A nanobody against ribosome hibernation promoting factor

The binder covers a patch where two loops, the strands beside them and the start of a helix meet on ribosome hibernation promoting factor from a Leptospiraceae bacterium. The surface mixes acidic and basic side chains with an exposed leucine and a histidine. All structures and binding effects described here are computed, not measured.

Target sequence: MDISYHWHNVEQSDAIEDYTNKKIQKLADHFSSLMSAVVRFKVEKLDQFVELAIDADGHQFIASERDHDLYAAIDLAEEKLEKQIRRHKEKHLSKRHRPRNP

Starting nanobody: QVQLQESGGGLVQAGGSLRLSCAASGRTDSLSIMAWFRQTPGKEREFVAAIFLPSDNKLYADSVKGRLTISRGNAKNTVSLQMNVLKPDDTAVYYCAATDKRRGDDLDYWGQGTQVTVSS

Structure prediction before any mutation:
Amino acid sequence: MDISYHWHNVEQSDAIEDYTNKKIQKLADHFSSLMSAVVRFKVEKLDQFVELAIDADGHQFIASERDHDLYAAIDLAEEKLEKQIRRHKEKHLSKRHRPRNP
Amino acid sequence: QVQLQESGGGLVQAGGSLRLSCAASGRTDSLSIMAWFRQTPGKEREFVAAIFLPSDNKLYADSVKGRLTISRGNAKNTVSLQMNVLKPDDTAVYYCAATDKRRGDDLDYWGQGTQVTVSS
């Protein structure tokens, strides 16, 4: 899996990237095809922002969050992405098992 | 329920250095940001620098980049502002500020301020 990091107006941190790698790997376990991710960190005024974008199985999943604690923002973004992924899988499962009307 | 106390202010010659310190006491476990602001008479408070406590990320005003450095202090719940190559324009009351909020630009806790005077 290929993960790209972009830091805007905030200092790069190996600890934050390591933490984020683990979160993305957890999300990646939902897919069987080649996956890539782009992670953007920025500060605007006094808020820290994260955007997680994941491309997998021909679909893109994106979430953004903010917090004064960047670790908390990452957690919230991962939770949002996990919800999107679950809803996407339910949609595809529902289409495959559509019941036949008598 | 957080008290902030600045120290380290004083008179310094232009080109000199000064180190400010801010100690937080009270219910400090949830502080998310500690920051420095400064104010000259008749002007609004000006942002100087901030440190995001959980991540250790730092933010600086453009006017102070490369000259002023915010960092964690030696003591727990302390931050410092290292001020180098000081100019008369840096003369101001320097305030420490903090918040325990998760988001937003408002800081809830403020110190009394410490005077920095840079003579030519």
């Amino acid at each position: 899996m290929d993960i790209s990091y972009h830091w805007h107006n905030v200092e790069q941190s190996d600890a934050i990237e390591d933490y984020t790698n683990k979160k993305i790997q957890k999300l990646a376990d939902h897919f069987s095809s080649l996956m890539s991710a782009v992670v953007r960190f920025k500060v605007e005024k006094l808020d820290q922002f994260v955007e997680l974008a994941i491309d997998a199985d021909g679909h893109q999943f994106i979430a953004s969050e903010r917090d004064h604690d960047l670790y908390a923002a990452i957690d919230l973004a991962e939770e949002k992405l996990e919800k999107q992924i679950r809803r996407h899988k339910e949609k595809h499962l529902s289409k495959r098992h559509r019941p036949r009307n008598p | 329920q957080v008290q902030l106390q600045e120290s380290g202010g004083g008179l310094v010659q232009a080109g000199g250095s000064l180190r400010l310190s801010c100690a937080a006491s009270g219910r400090t476990d949830s502080l998310s940001i500690m920051a420095w602001f400064r104010q000259t008479p008749g002007k609004e408070r000006e942002f100087v620098a901030a440190i995001f406590l959980p991540s250790d990320n730092k933010l600086y005003a453009d006017s102070v980049k490369g000259r002023l450095t915010i960092s964690r202090g030696n003591a727990k719940n302390t931050v410092s502002l290292q001020m180098n190559v000081l100019k008369p324009d840096d003369t101001a009351v320097y305030y420490c500020a903090a918040t325990d909020k998760r988001r937003g630009d408002d800081l809830d806790y403020w110190g009394q301020g410490t005077q920095v005077t840079v003579s030519s």

Numbering is sequential along each chain rather than by an antibody scheme. Mutations are always in the binder. Each step is made on, and compared with, the best design so far, called the reference.

1. Q: Binder Phe52 (CDR2) rests on target Leu46 and Gln48. In CDR3, Thr99 grazes target His68, Arg103 engages Glu65 and Arg66, and Leu107 lies against Leu46. What is the predicted verdict on Phe52Gly/Thr99Glu/Arg103Asn/Leu107Met? A: Unfavorable: much weaker binding, with no reliable pose. Losing both an aromatic ring and the salt bridge to Glu65 may be costly, but no mutation can be singled out.

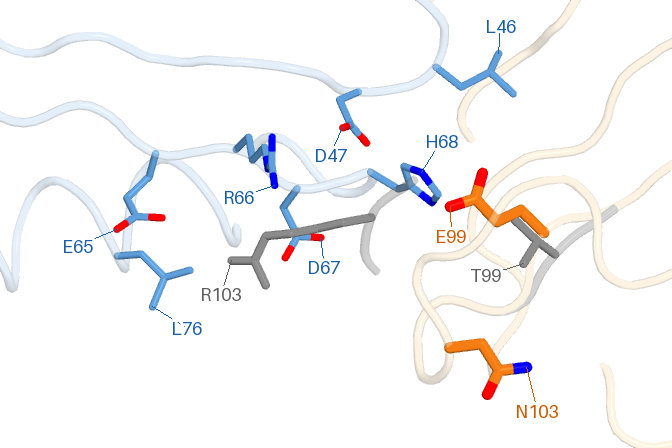
Arg103Asn and Thr99Glu overlaid on the earlier pose near target Glu65, Arg66 and His68, with old side chains gray, new ones orange and target residues blue. Only one of the repeated predictions is pictured each time, with dashes for its possible hydrogen bonds; the text counts only contacts that most of the models share.

2. Q: Binder Phe52 and Leu107 flank target Leu46, Leu59 touches Val43, and the Gly104 backbone hydrogen-bonds to Asp47 and His68. Is Phe52Gln/Leu59Gln/Gly104Asn/Leu107Trp predicted to be a better binder? A: No, it is far poorer, and its placement is uncertain. Two nonpolar contacts turn polar while two other positions grow, and any of these could spoil the fit.

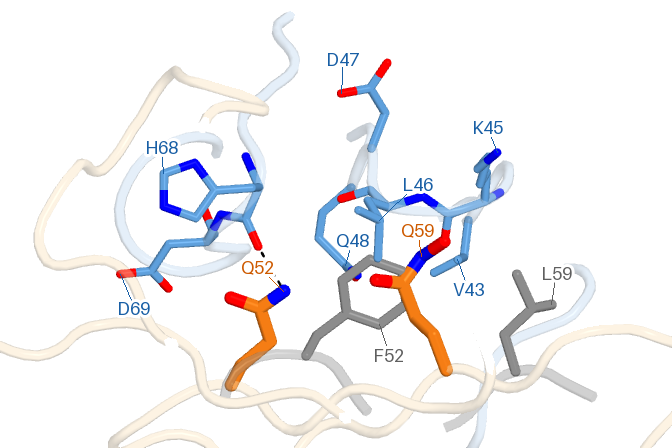
Phe52Gln and Leu59Gln near target Val43, Leu46 and Gln48.

3. Q: Binder Phe52 sits against target Leu46 and Gln48, while Asp105 (CDR3) touches Lys45 and hydrogen-bonds to the Leu46 backbone. Is Phe52Tyr/Asp105Ala a predicted improvement? A: Yes, and it becomes the reference. Tyr52 keeps the ring contacts, reaches His68 and adds a hydrogen bond to the Leu46 backbone, while Ala105 retains only the Lys45 contact. The new hydroxyl is a plausible source of the gain, though the mutations arrive together.

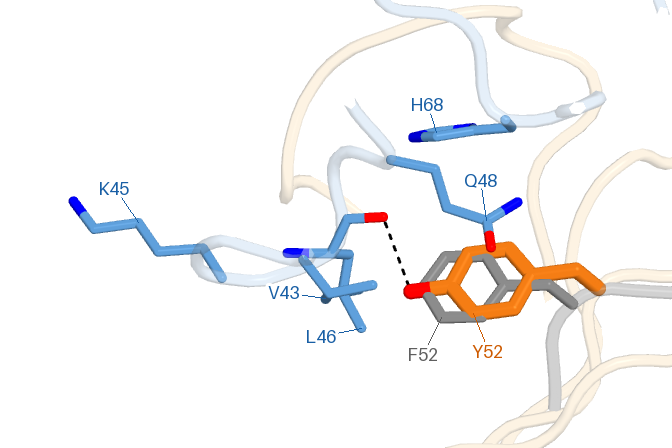
Phe52Tyr beside target Leu46, Gln48 and His68.

4. Q: Binder Ser55 (CDR2) leans on Tyr71 in the target's helix. With Ser55Asp, does predicted binding go down? A: Yes, it drops sharply, and no dependable pose emerges. An added negative charge near target Asp69 may be unwelcome in this version of the binder.

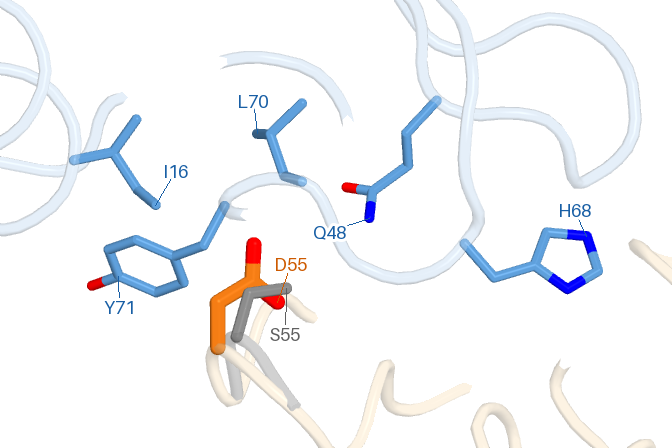
Ser55Asp overlaid on the earlier pose near target Gln48, Leu70 and Tyr71.

5. Q: Binder Ser32 (CDR1) hydrogen-bonds to target His68, and Tyr52 contacts Leu46, Gln48 and His68. Is the modelled binding of Ser32Thr/Tyr52Ile stronger or weaker? A: Much weaker, with no trustworthy placement. Isoleucine offers neither tyrosine's flat ring nor its hydroxyl, which is a likely cost, although Thr32 may contribute.

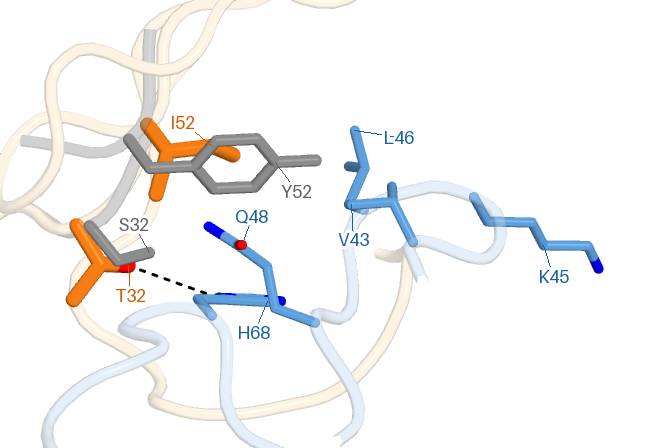
Tyr52Ile and Ser32Thr near target Leu46, Gln48 and His68.

6. Q: Binder Pro54 (CDR2) lies against target Asp69. What is the predicted verdict on Pro54Lys? A: Favorable: stronger binding, and the mutation is carried forward. Lys54 touches the same aspartate without forming a salt bridge, so the contacts alone do not explain the gain. A positive charge may suit this acidic loop, or removing proline may let CDR2 settle.

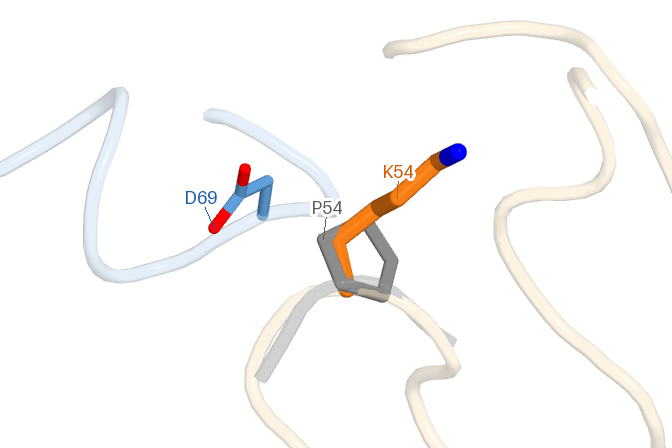
Pro54Lys next to target Asp69.

7. Q: Binder Arg102 (CDR3) forms a salt bridge with target Asp67 and a backbone-to-backbone hydrogen bond with His68. Is Arg102His expected to be a better binder? A: No, they are on par, so Arg102 stays. His102 keeps the backbone bond and replaces the salt bridge with a hydrogen bond to Asp67, while binder Phe47 picks up target Leu46. A polar partner for Asp67 seems to be enough.

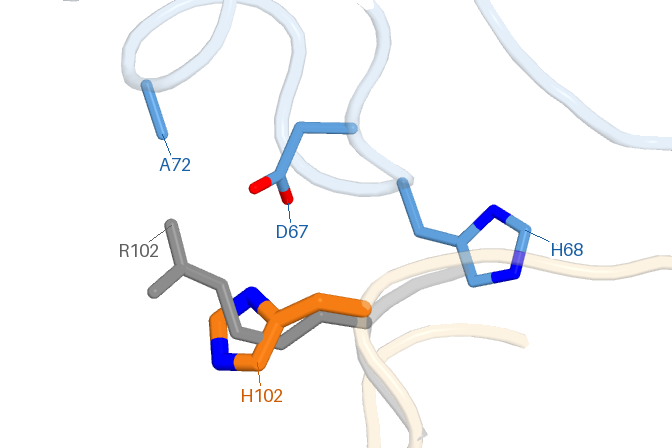
Arg102His beside target Asp67 and His68.

8. Q: Binder Ser32 both touches and hydrogen-bonds to target His68. Is Ser32Leu a predicted improvement on the reference? A: Yes, and Leu32 is kept. It gives up the hydrogen bond but still lies against His68, where a larger nonpolar side chain may cover the ring better. Other contacts shift too: binder Phe47 gains Leu46 and Arg102 gains a salt bridge to Asp69, while Ile33 loses Leu46, Tyr52 loses His68 and Ser55 loses a hydrogen bond to Gln48.

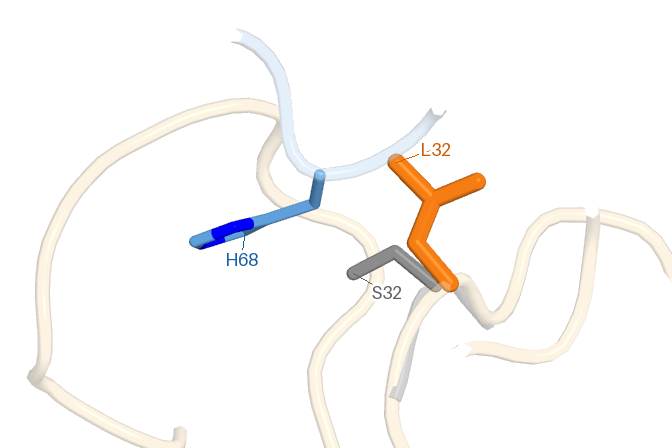
Ser32Leu against target His68.

9. Q: Binder Ile33 touches target His68, Lys54 touches Asp69, Asn57 meets Val10 and hydrogen-bonds to Gln48, and Ala105 touches Lys45. With Ile33Leu/Lys54Pro/Asn57Gln/Ala105Ser, does predicted binding go down? A: No, it holds steady, and the reference stands. Leu33 adds contact with Leu46, Pro54 stays on Asp69, Gln57 bonds to Gln48 and the Glu11 backbone, and Ser105 bonds to the Leu46 backbone. These additions may offset the loss of Lys54.

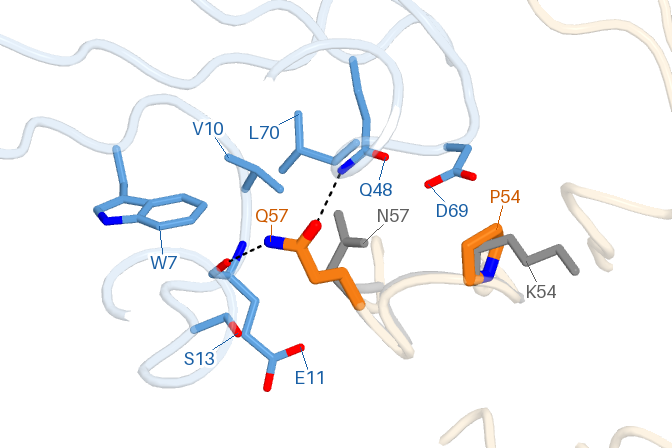
Asn57Gln and Lys54Pro near target Val10, Glu11, Gln48 and Asp69.

10. Q: Binder Ser55 still touches target Tyr71, in a reference that now carries Leu32 and Lys54. Is the modelled binding of Ser55Asp stronger or weaker? A: Neither; it is about equal and is not adopted. Asp55 hydrogen-bonds to Gln48 and the Leu70 backbone and rests on Leu70 and Tyr71, but sits close to the like-charged Asp69. The contrast with step 4 shows that context matters. Neighboring Lys54 may now buffer the charge, though Leu32 also differs.

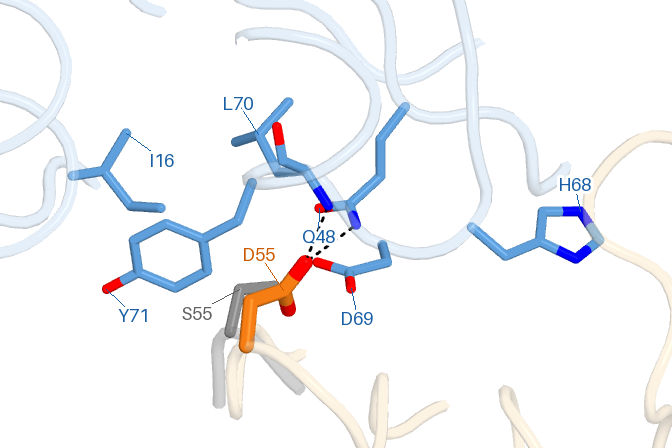
Ser55Asp among target Gln48, Asp69, Leu70 and Tyr71.

11. Q: Binder Lys54 touches target Asp69, Ser55 touches Tyr71, Arg102 forms salt bridges with Asp67 and Asp69, and Ala105 touches Lys45. What is the predicted verdict on Lys54Asn/Ser55Ile/Arg102Leu/Ala105Phe? A: Unfavorable: far weaker binding, without a convincing pose. Two positive charges facing the acidic loop disappear and two small side chains become bulky. Either could be responsible.

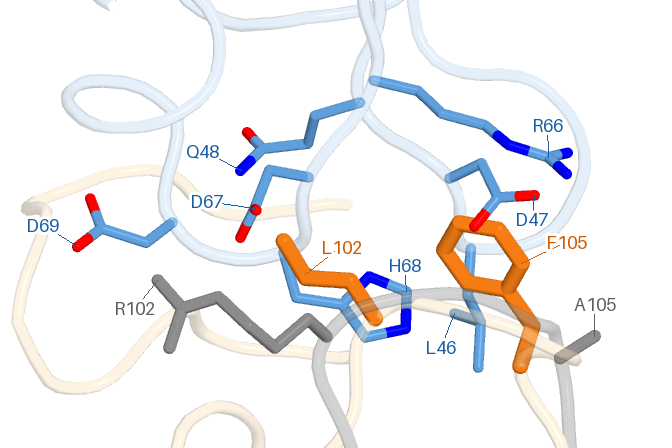
Arg102Leu and Ala105Phe overlaid on the earlier pose near target Leu46, Asp67 and Asp69.

12. Q: Binder Ala105 touches only target Lys45. Is Ala105Asp predicted to make a better binder? A: No, the two are on par, and Ala105 stays. Aspartate restores the hydrogen bond to the Leu46 backbone but lies near target Asp47, so attraction and repulsion may cancel. This also suggests that Tyr52 supplied the gain in step 3.

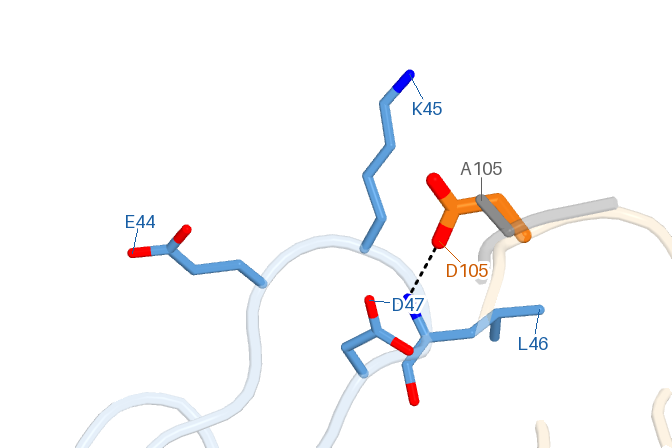
Ala105Asp beside target Lys45, Leu46 and Asp47.

13. Q: Binder Ile33 touches target His68, Tyr52 meets Gln48 and the Leu46 backbone, Lys58 brushes Glu11, and Arg102 pairs with Asp67 and Asp69. Is Ile33Glu/Tyr52Asp/Lys58Val/Arg102Asn a predicted improvement? A: No, it is a large step backward, and the binder cannot be placed reliably. Every mutation makes the binder more negative, which probably suits this aspartate-rich patch poorly, and the ring at 52 is lost as well.

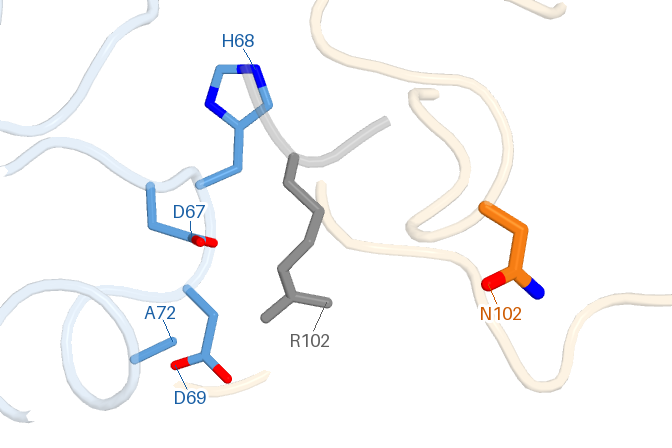
Arg102Asn overlaid on the earlier pose near target Asp67, His68 and Asp69.

14. Q: Binder Ser55 touches target Tyr71, Asn57 meets Val10 and Gln48, Lys101 (CDR3) grazes His68, and Ala105 touches Lys45. With Ser55Asp/Asn57Ile/Lys101Arg/Ala105Asp, does predicted binding go down? A: No, it goes up, and all four enter the reference. Asp55 bonds to Gln48 and the Leu70 backbone, Ile57 rests on Leu70, the Arg101 backbone bonds to His68, and Asp105 bonds to the Leu46 backbone. Each aspartate was neutral alone, so the gain may come from Ile57, Arg101 or the combination. One possibility is that Asp55 takes over the Gln48 bond, freeing position 57 for a nonpolar contact.

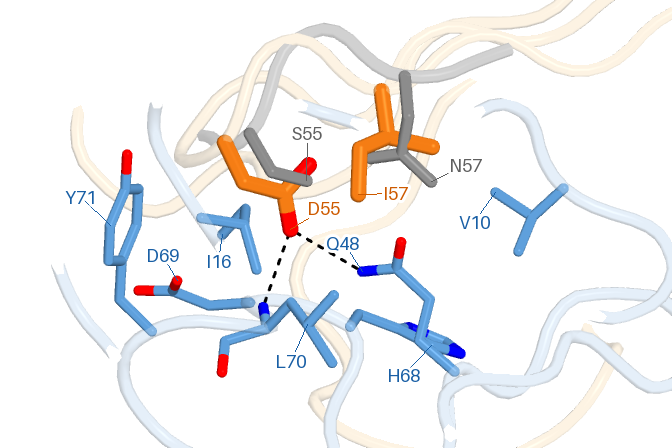
Ser55Asp and Asn57Ile near target Gln48, Leu70 and Tyr71.

15. Q: Binder Asp105 touches target Lys45 and bonds to the Leu46 backbone, close to Asp47. Is the modelled binding of Asp105Ala stronger or weaker? A: Neither; it is about equal, so Asp105 remains. Alanine keeps the Lys45 contact and sheds both the hydrogen bond and the nearby like charge. As in step 12, the trade appears even.

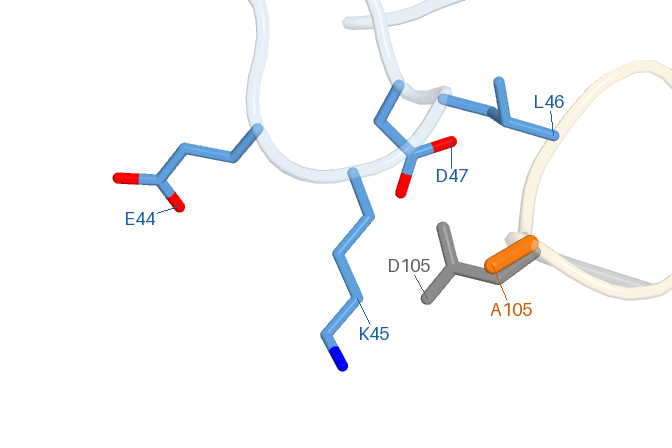
Asp105Ala beside target Lys45, Leu46 and Asp47.

16. Q: Binder Asp29 and Asp56 make no lasting target contact, while Lys54 touches target Asp69 and Ile57 touches Leu70. What is the predicted verdict on Asp29Ser/Lys54Pro/Asp56Gly/Ile57Asn? A: Unfavorable: weaker binding. Ser29 and Gly56 stay clear of the target, and Pro54 still meets Asp69. Asn57 returns to Val10 and Gln48, and neither it nor Asp55 now rests on Leu70. Losing that coverage or the lysine could explain the decline.

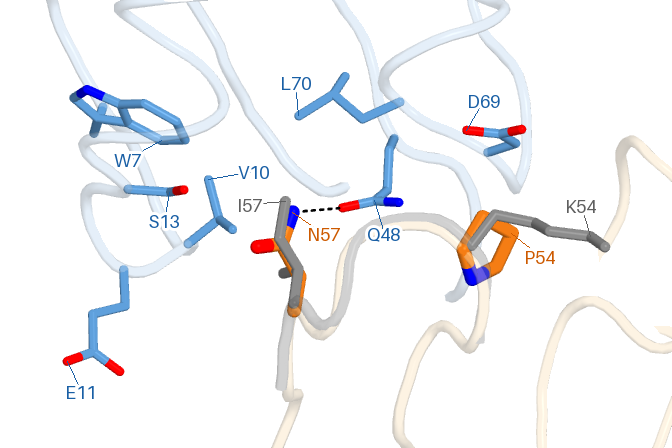
Ile57Asn and Lys54Pro near target Val10, Gln48, Asp69 and Leu70.

17. Q: Binder Lys54 touches target Asp69, and Asp55, also near Asp69, bonds to Gln48 and the Leu70 backbone. Is Lys54Pro/Asp55Asn expected to be a better binder? A: No, it is a poorer one. Pro54 stays on Asp69, and Asn55 keeps the Gln48 bond and touches Ile16 and Tyr71, but loses Leu70. Ile57 also drifts from Leu70 to Val10. Removing a like charge apparently does not make up for these losses, although the two mutations cannot be separated.

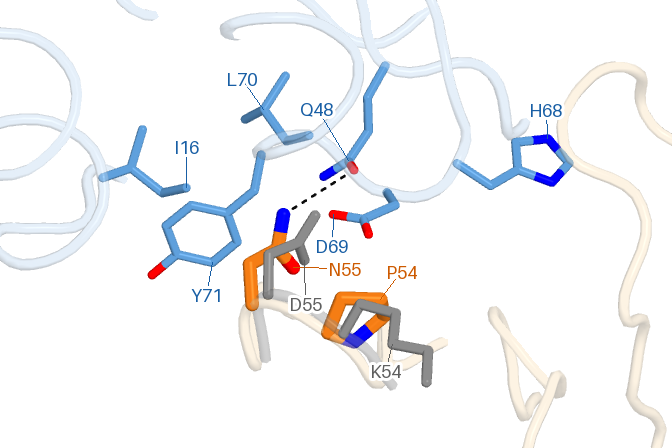
Asp55Asn and Lys54Pro near target Ile16, Gln48, Asp69 and Leu70.

18. Q: Binder Asp105 sits against target Lys45 and bonds to the Leu46 backbone. Is Asp105His a predicted improvement? A: No, it is a large step backward. His105 keeps only the Lys45 contact, while Ile33 loses Leu46 and both Asp55 and Ile57 lose Leu70. Alanine does without the same hydrogen bond at no cost, so the likelier cause is a ring too bulky for this spot, shifting the binder.

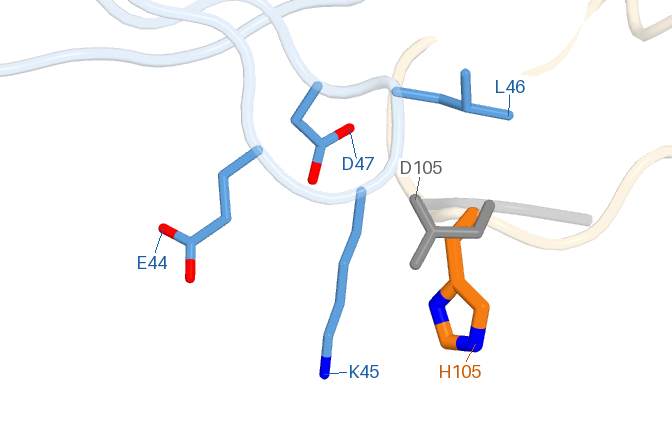
Asp105His beside target Lys45, Leu46 and Asp47.

19. Q: Binder Arg102 pairs with target Asp67 and bonds to the His68 backbone, and the Gly104 backbone bonds to Asp47 and His68. With Arg102Leu/Gly104Val, does predicted binding go down? A: Yes, it drops steeply, leaving no reliable pose. Leucine cannot hydrogen-bond to Asp67 as arginine and histidine do, and valine may crowd a turn that depends on glycine. Their separate effects are unknown.

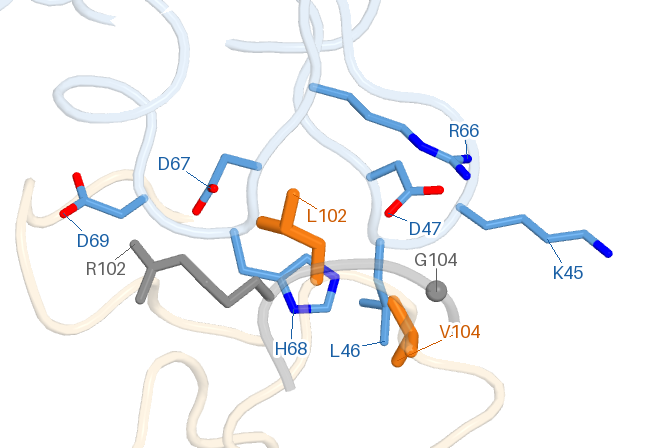
Arg102Leu and Gly104Val overlaid on the earlier pose near target Asp47, Asp67 and His68.

The best design overall is the reference from step 14, which differs from the start by Ser32Leu/Phe52Tyr/Pro54Lys/Ser55Asp/Asn57Ile/Lys101Arg. It is predicted to bind far better than the starting nanobody, with a confidently modelled interface.

Final nanobody: QVQLQESGGGLVQAGGSLRLSCAASGRTDSLLIMAWFRQTPGKEREFVAAIYLKDDIKLYADSVKGRLTISRGNAKNTVSLQMNVLKPDDTAVYYCAATDRRRGDDLDYWGQGTQVTVSS

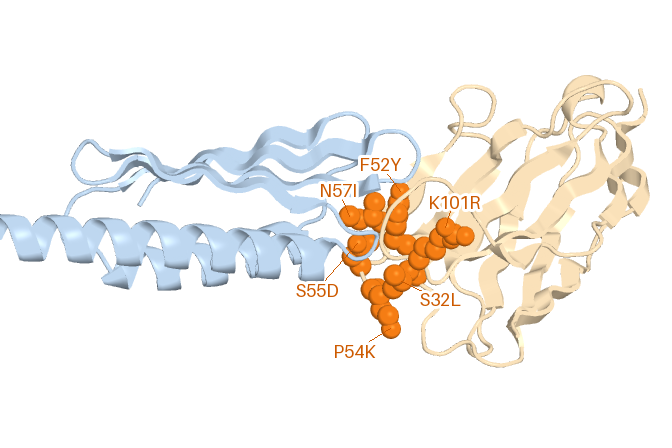
The whole final complex, with the target pale blue, the binder pale orange and the side chains that differ from the start as orange spheres.

The predictions favor a binder that encloses target Leu46 and His68. Nonpolar Leu32, Ile33 and Leu107 cover these residues, and Tyr52 reaches both while bonding to the Leu46 backbone. Along the target's acidic stretch, they favor Lys54 beside Asp69 and arginine or histidine at 102 facing Asp67, with Arg103 retained against Glu65. The backbones of Arg101, Arg102 and Gly104 anchor CDR3 on His68. At the helix, the favored design combines Asp55, bonded to Gln48 and the Leu70 backbone, with nonpolar Ile57 on Leu70. Position 105 appears to need a small side chain, with alanine and aspartate serving equally.

The predictions argue against a ring at 105 and against Asp55 in a binder lacking Lys54 and Leu32. They also disfavor removing the aromatic ring at 52, enlarging Gly104 or stripping positive charge from the face that meets the acidic loop, though these warnings rest on mutations made in combination.